Student: An arginine sits in a loop of our target, a ferredoxin from Pseudomonadota. How does the antibody Fv meet it?

Target: MTTLTPESAQTTMTTMTVMPSGKSYEVATGTTLLKALQSVGEPIKSKCGGEAKCEACHVFVTSGRKTLSKIRPAENEKLDGMVGISSNSRLACQAVLGTEPITVELIA

Starting design: VH: QVQLVQSGAEVKKPGASVKVSCKASGYTFTDHFLNWVRQAPGQGLEWMGDIDPRLGYAQYDKKFQGRVTMTRDTSISTAYMELSRLRSDDTAVYYCAREEWEGDAPGGMDVWGQGTTVTVSS VL: DIQMTQSPSFLSASVGDRVTITCRASQGISKALAWYQQKPEKAPKRLIYAASNLASGVPSRFSGSGSGTEFTLTISSLQPEDFATYYCQQTYDNLLTFGQGTKLEIK

Predicted structure:
């Protein structure tokens, strides 16, 4: 009986460091930053169910921002209308984790 | 010479499933999202969903949520779209298309496969 | 969901004519719009991205304009090979919705 081709079920992991707590977590790539933060119990809000229609999941990605999925115009325009944004701002519900480590600063 | 080559035509009965393949060449497969778009006879283009081949992450239009699965095999630069519980109104040409970004602006779908005709009939 | 509506649905014109096709979005989409040409039995071909940028290899007689909710595709002097169906597509959010198409026929 030949071995089946190994499942390409890629639980590929990356390191997410969260500020201000300073904690680091191994999280699955290919999930949204919102879901990753929720899965590790960090205090992240979501008001609109992850549809980029609210400001609740706003975070700063201070390291590794380029590993995240690209910002579509809808997210970018929502961010541009918000107070307290920077070039590092993302809506966590729209950002999909890639393979390289990131650092995320929560807004408290 | 960027190219997307799709699998051949399929004839299916209602209730069956179909899996269409899309083989990429001429570029780094994992650098671009692949989209699936269908077109019923005499009708317009309908976006079904996309996949990030780097991560295997897929998003679907709610019309197809629960019936469609988009996957890929990076070792052979191939994407797949599987549509289950087929109905007669799923008869269409199914395209894969590469999404391009022109700098920071989304560039739409710059390269398309030749299309795969799927016919669902009793 | 963002709805994209094209007008006219059908257009008859002669070689050499100037043609304008309109696309309307149900909400503001900034300049996040692409245009495609599709000939019968063929896959679509990208013409314009980001509302006004001409795709590589596309003749300069094609141009796009607009922002927000109103967009136009213009063909300045129709050629025989331009008779096709044209689609707009929003690239503003993740759902990438197409317009219903405009069929351009020879008069």
């Amino acid at each position: 009986m030949t071995t089946l081709t190994p499942e390409s079920a890629q639980t590929t992991m990356t390191t997410m460091t969260v500020m201000p707590s300073g904690k680091s977590y191994e999280v699955a790539t290919g999930t949204t930053l919102l879901k990753a933060l929720q899965s590790v119990g960090e205090p992240i809000k979501s008001k609109c169910g992850g549809e980029a229609k609210c400001e609740a999941c706003h975070v700063f990605v201070t390291s590794g921002r380029k590993t995240l999925s690209k910002i579509r115009p809808a997210e970018n325009e929502k961010l541009d209308g918000m107070v307290g944004i920077s070039s590092n701002s993302r809506l966590a519900c729209q950002a999909v984790l890639g393979t390289e480590p990131i650092t995320v600063e929560l807004i408290a | 010479q960027v190219q997307l080559v799709q699998s051949g035509a399929e004839v299916k009965k209602p209730g069956a499933s179909v899996k269409v393949s899309c083989k990429a060449s001429g570029y780094t497969f994992t650098d671009h999202f692949l989209n699936w778009v269908r077109q019923a006879p005499g009708q317009g283009l309908e976006w079904m969903g996309d996949i990030d081949p780097r991560l295997g992450y897929a998003q679907y239009d709610k019309k197809f949520q629960g019936r469609v699965t988009m996957t890929r095999d990076t070792s052979i630069s191939t994407a797949y779209m599987e549509l289950s519980r087929l109905r007669s109104d799923d008869t269409a040409v199914y395209y894969c298309a590469r999404e391009e970004w022109e700098g920071d602006a989304p560039g739409g779908m710059d390269v398309w496969g030749q299309g795969t005709t799927v016919t669902v009939s009793s | 969901d963002i709805q994209m509506t094209q007008s006219p649905s059908f257009l008859s014109a002669s070689v050499g004519d100037r043609v304008t096709i309109t696309c309307r979005a149900s909400q503001g989409i900034s300049k996040a719009l692409a245009w495609y040409q599709q000939k019968p039995e063929k896959a679509p071909k990208r013409l314009i991205y980001a509302a006004s940028n001409l795709a590589s290899g596309v003749p300069s007689r094609f141009s796009g304009s607009g922002s927000g909710t109103e967009f136009t595709l213009t063909i300045s002097s129709l050629q025989p090979e331009d008779f096709a169906t044209y689609y707009c597509q929003q690239t503003y959010d993740n759902l990438l919705t197409f317009g219903q198409g405009t069929k351009l026929e020879i008069k």

Tutor: That is Arg72, which forms a salt bridge with VH Glu99, lies against VH Trp101 and hydrogen-bonds to VL Asn94. All structures and binding changes here are computed predictions, not measurements. Numbering is sequential along each chain, and residues without VH or VL are the target's. Each design builds on, and is compared with, the working design, the best so far.

Student: Does glutamine in place of VH Leu55, with glutamate in place of VL Asn94, improve complementarity?

Tutor: No, predicted binding is far worse, with no reliable pose. The CDR-H2 leucine lies against Val96 and Gly98, and the CDR-L3 asparagine bonds to Arg72 and Gln94. Losing either could be responsible.

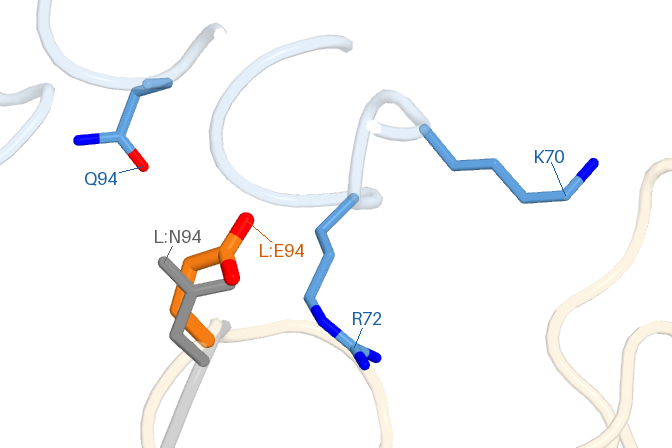
Glutamate (orange) in place of VL Asn94 (gray), overlaid on the earlier pose, with target Lys70, Arg72 and Gln94 (blue). In every panel, a dashed line is a polar contact in that particular model; a bond that most other predictions lack is treated as absent in the text.

Student: Might leucine in place of VH Tyr57, with tyrosine in place of VH Gly103, weaken binding?

Tutor: Yes, much poorer binding is expected, and the placement is uncertain. Removing the ring from Gly30 and Val96 may hurt, as may adding bulk near Lys70.

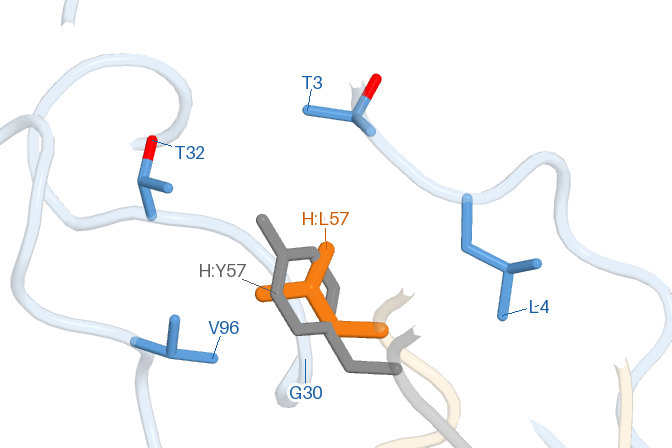
Leucine in place of VH Tyr57, with Gly30 and Val96.

Student: True or false: asparagine in place of VH Gly56, with methionine in place of VH Ala105, strengthens binding.

Tutor: True, predicted binding improves, and this becomes the working design. Neither original residue makes lasting contact, nor does asparagine, and methionine only grazes Pro73, so the contacts hardly explain it.

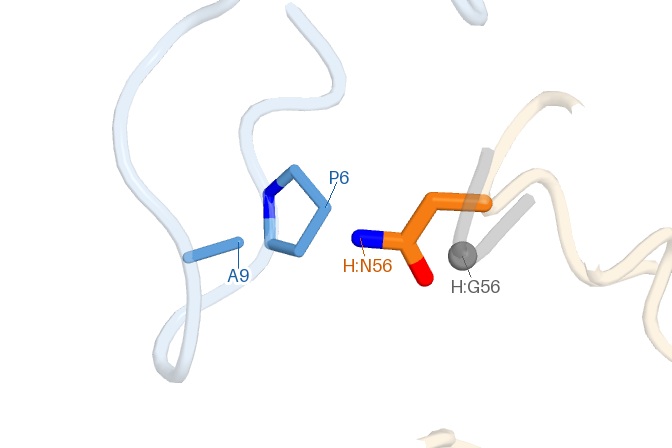
Asparagine in place of VH Gly56, with Pro6 and Ala9.

Student: Does tyrosine in place of VH Asp104, with phenylalanine in place of VL Tyr92, improve the fit?

Tutor: No, modelled binding is about unchanged, so neither is kept. The pose shifts, and VH 104 loses a faint contact with Ile71. Phenylalanine keeps the packing on helical Pro73, Ala74 and Glu77 and the backbone bond to Ala74, suggesting that the hydroxyl's lost bond to Glu77 is dispensable.

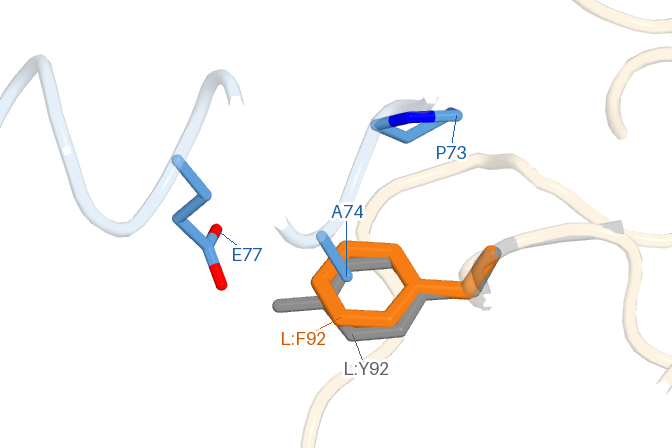
Phenylalanine in place of VL Tyr92, with Pro73, Ala74 and Glu77.

Student: Might tyrosine in place of VH Leu55, with aspartate in place of VH Glu99, weaken binding?

Tutor: Yes, far poorer binding is expected, and no clear pose emerges. Tyrosine may crowd leucine's spot against Ser69 and Val96, and the shorter acid may reach Arg72 less easily.

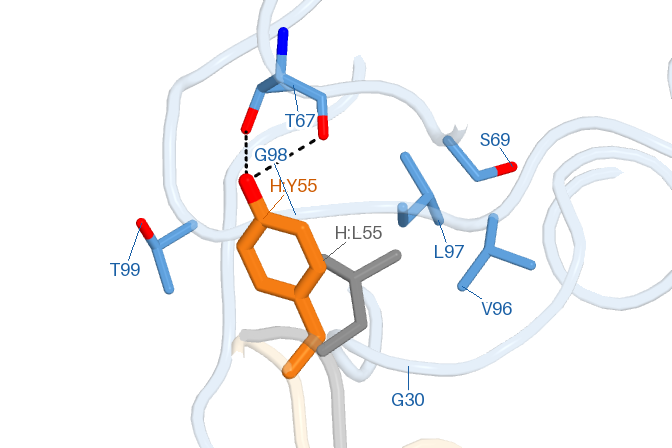
Tyrosine in place of VH Leu55, with Ser69, Val96 and Gly98.

Student: True or false: valine in place of VH Asp104, with arginine in place of VL Tyr92, strengthens binding.

Tutor: False; predicted binding is much weaker, with no dependable pose. Although Glu77 offers an opposite charge, flexible arginine may replace a flat ring badly. Valine, near Ile71, could also contribute.

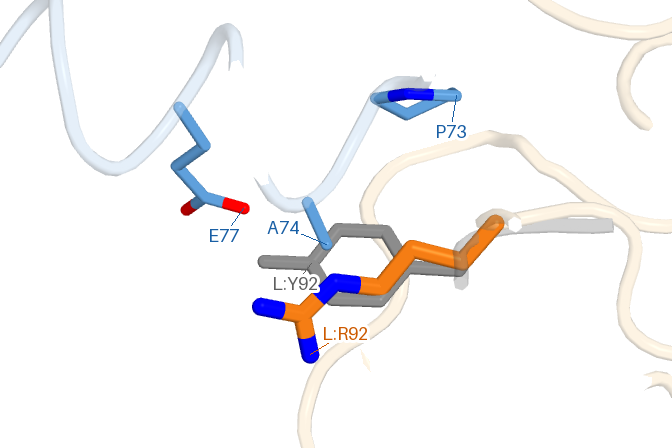
Arginine in place of VL Tyr92, overlaid on the earlier pose, with Pro73, Ala74 and Glu77.

Student: Does leucine in place of VH Pro106, with isoleucine in place of VL Leu96, improve complementarity?

Tutor: No, computed binding worsens sharply, leaving the placement unresolved. The proline rests on Pro73 and may stiffen CDR-H3, while VL Leu96 only brushes Arg72. Their effects cannot be separated.

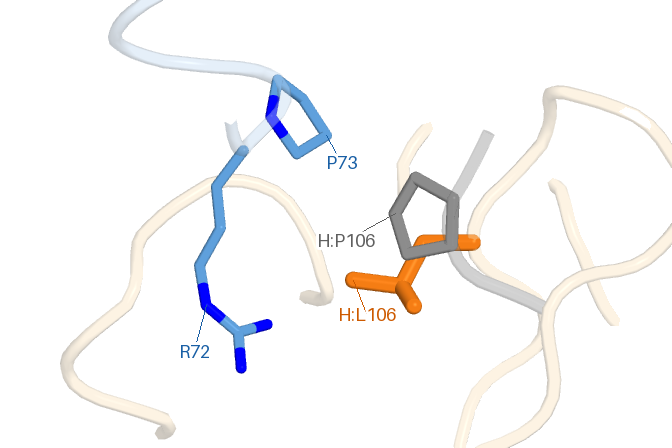
Leucine in place of VH Pro106, with Arg72 and Pro73.

Student: Might tyrosine in place of VL Thr91 weaken binding?

Tutor: No; it is predicted to bind better, and is kept. Threonine skims Arg72 and Pro73, whereas the tyrosine's backbone hydrogen-bonds to Arg72, which also gains a salt bridge with VH Asp50. The larger residue may help seat the loops around that arginine.

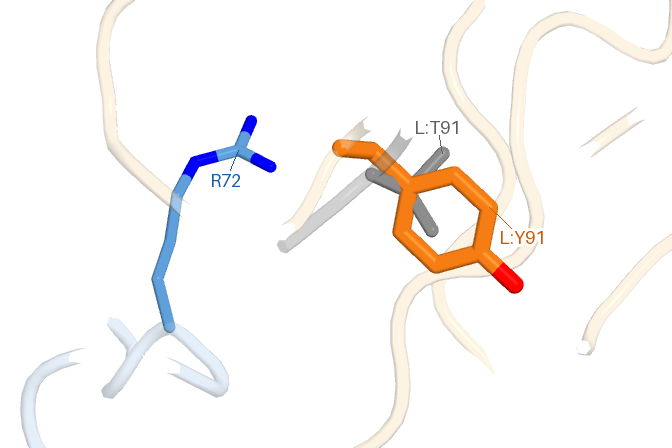
Tyrosine in place of VL Thr91, with Arg72.

Student: True or false: asparagine in place of VH Phe33, with isoleucine in place of VH Leu34, strengthens binding.

Tutor: True, modelled binding improves, and both CDR-H1 mutations carry forward. Phenylalanine's packing on Lys70 gives way to a light touch on Arg72, while VH 34 stays off the target. The VH Asp50 bridge goes, but the backbone of VH Asp31 now bonds to Lys70, which may prefer polar company.

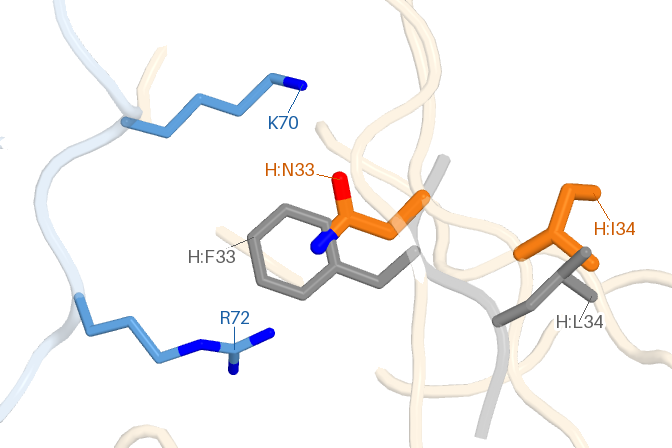
Asparagine and isoleucine in place of VH Phe33 and Leu34, with target Lys70 and Arg72.

Student: Does glutamine in place of VH Tyr57, with histidine in place of VL Ser30, improve the fit?

Tutor: No, predicted binding is far worse. Histidine meets Glu77 more fully than serine, but glutamine holds only Val96, losing Thr3 and Gly30. The missing ring is the likelier cause.

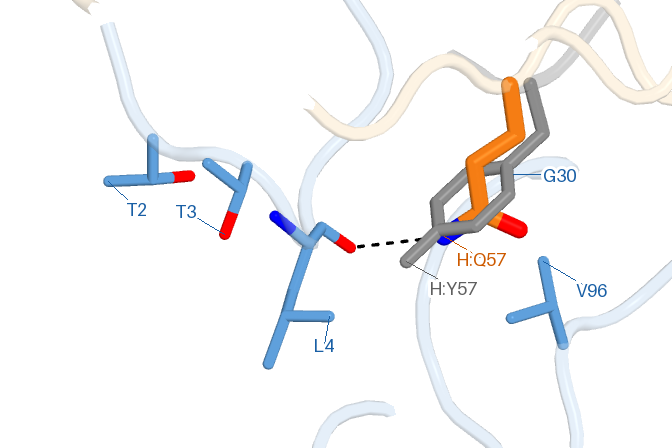
Glutamine in place of VH Tyr57, with Thr3, Gly30 and Val96.

Student: Might valine in place of VH Ala58, with proline in place of VH Gln59, weaken binding?

Tutor: Yes, poorer binding is expected. Faint contacts with Thr3 and Met1 vanish and the pose shifts, perhaps because proline constrains the backbone. Lys70 and Arg72 gain polar partners, but VH Asp31 releases Lys70, VH Arg54 releases Thr67, and VH Leu55 leaves Val96.

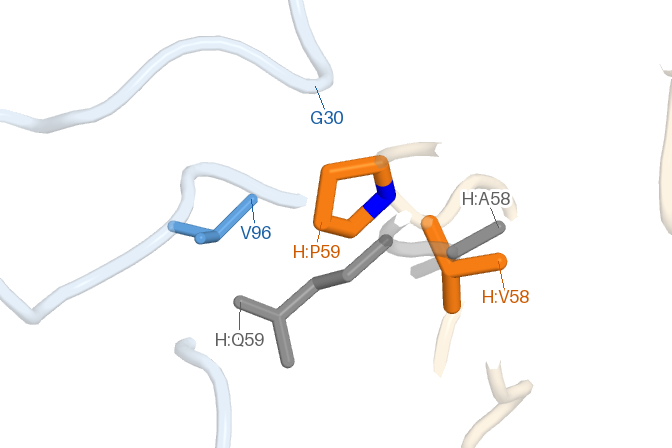
Valine and proline in place of VH Ala58 and Gln59, the old binder overlaid on the new pose, with target Gly30 and Val96.

Student: True or false: glutamate in place of VH Arg54, with methionine in place of VL Leu95, strengthens binding.

Tutor: False; computed binding weakens and the pose moves. Arginine donates hydrogen bonds to the backbone of Thr67 and Leu68, which glutamate cannot do. That probably matters more than VL 95 losing its slight contact with Met1.

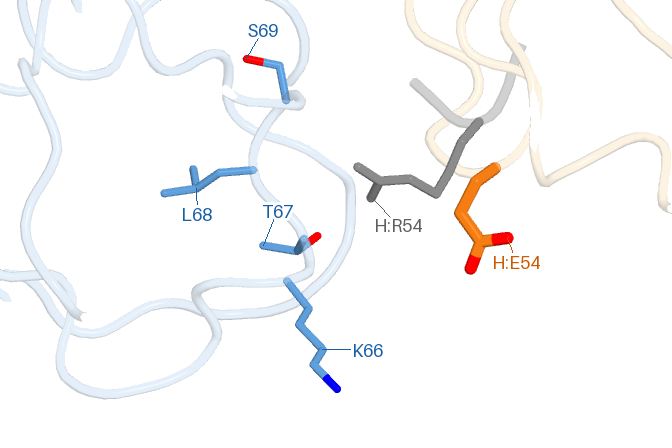
Glutamate in place of VH Arg54, with Lys66, Thr67 and Leu68.

Student: Does glycine in place of VH Asp104, with lysine in place of VL Leu95, improve complementarity?

Tutor: No, predicted binding is essentially unchanged, and the working design stays. Only marginal contacts with Asn76 and Met1 disappear, and a new backbone bond from VL Asp93 to Arg72 brings no evident net gain.

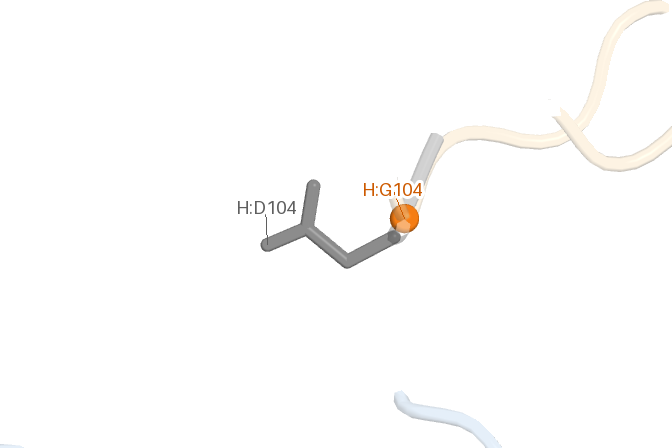
Glycine in place of VH Asp104, with no target residue near enough to show.

Student: Might tryptophan in place of VH Pro106, with methionine in place of VL Tyr92, weaken binding?

Tutor: Yes, poorer binding is expected. Tryptophan still meets Pro73, but methionine retains only the packing on Glu77. The shifted pose loses the VH Glu99 bridge to Arg72, and new contacts, including a VH Asp50 bridge, apparently fail to compensate.

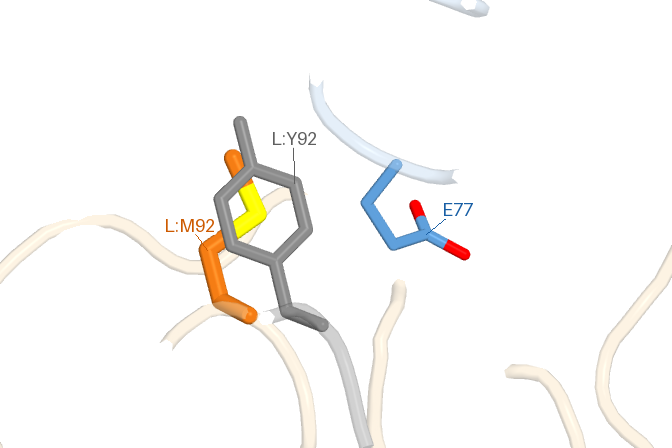
Methionine in place of VL Tyr92, the old binder overlaid on the new pose, with Glu77.

Student: True or false: aspartate in place of VH Glu99, alone, strengthens binding.

Tutor: False; modelled binding gets weaker. The salt bridge survives, but VL Tyr91 loses its backbone bond to Arg72. The shorter acid may draw the arginine out of position.

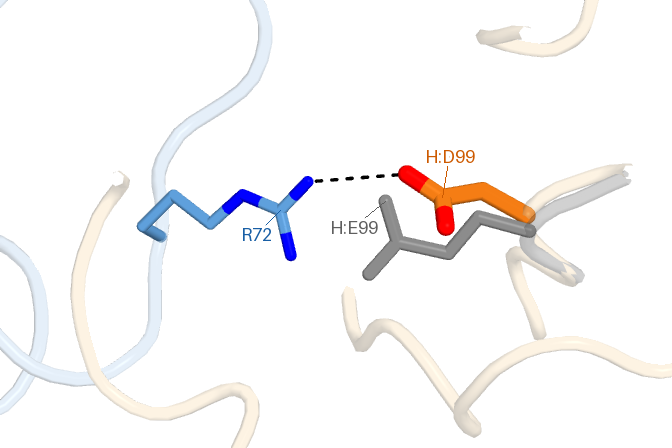
Aspartate in place of VH Glu99, with Arg72.

Student: Does isoleucine in place of VH Leu55, with glycine in place of VL Asp93, improve the fit?

Tutor: Yes, predicted binding improves, and both are kept. Isoleucine adds Gly98 to leucine's contacts with Ser69 and Val96. Glycine's backbone bonds to Arg72, which aspartate only grazes. As the pose shifts, Lys70 trades VH Asp31 for a hydrogen bond with VH Asn33 and a salt bridge with VH Asp52. Either mutation could account for the gain.

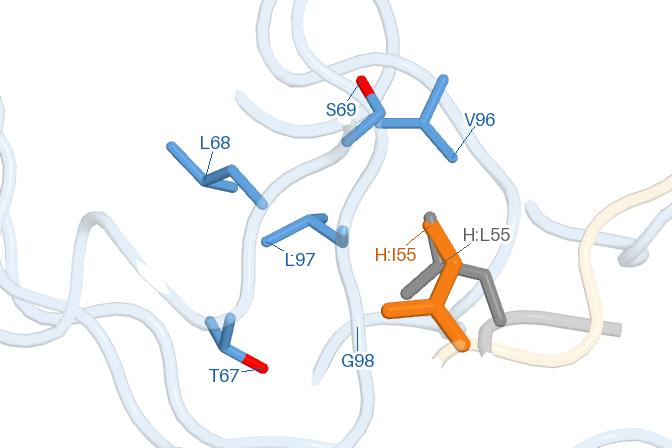
Isoleucine in place of VH Leu55, with Ser69, Val96 and Gly98.

Student: Might phenylalanine in place of VH Asp31, with arginine in place of VH Tyr57, weaken binding?

Tutor: Yes, poorer binding is expected. Phenylalanine turns a faint contact with Lys70 into a backbone bond, but arginine keeps only Val96 and loses Gly30, again suggesting that the tyrosine ring matters.

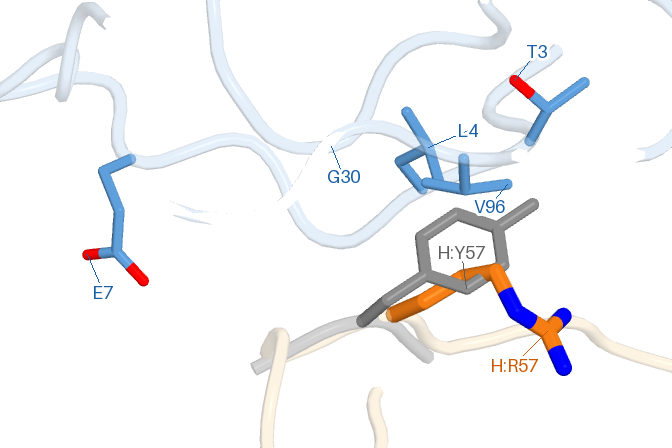
Arginine in place of VH Tyr57, with Gly30 and Val96.

Student: Which design is best overall?

Tutor: The one with VH Asn33, Ile34, Ile55, Asn56 and Met105, plus VL Tyr91 and Gly93. Its predicted binding is far better than the starting design's, and its interface is modelled with confidence.

Final design: VH: QVQLVQSGAEVKKPGASVKVSCKASGYTFTDHNINWVRQAPGQGLEWMGDIDPRINYAQYDKKFQGRVTMTRDTSISTAYMELSRLRSDDTAVYYCAREEWEGDMPGGMDVWGQGTTVTVSS VL: DIQMTQSPSFLSASVGDRVTITCRASQGISKALAWYQQKPEKAPKRLIYAASNLASGVPSRFSGSGSGTEFTLTISSLQPEDFATYYCQQYYGNLLTFGQGTKLEIK

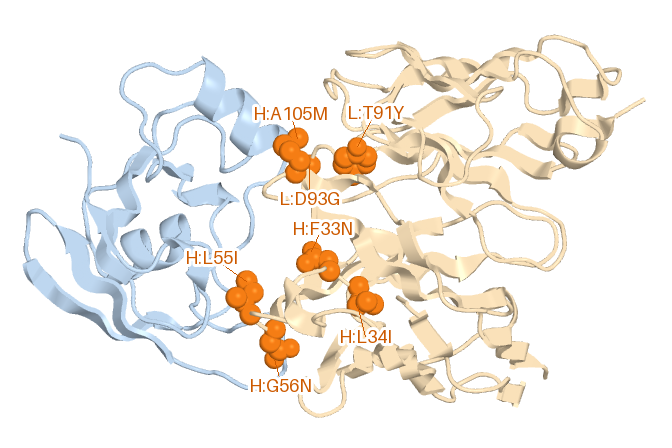
The final complex, target pale blue and binder pale orange, with side chains that differ from the start as orange spheres.

Student: What does this target want from a binder?

Tutor: The predictions favor surrounding Arg72 with glutamate at VH 99, tryptophan at VH 101 and backbone bonds from VL 91 and 93. They favor polar partners for Lys70 at VH 33 and 52, and arginine at VH 54 for the backbone around Thr67. For packing, they favor a branched aliphatic residue at VH 55 and tyrosine at VH 57 over Val96, with proline at VH 106 and an aromatic ring at VL 92 against Pro73.

They disfavor shortening VH Glu99. On the less certain evidence of paired mutations, they also disfavor reversing the charge at VH 54, putting glutamine or tyrosine at VH 55, and removing the rings at VH 57, VH 106 or VL 92.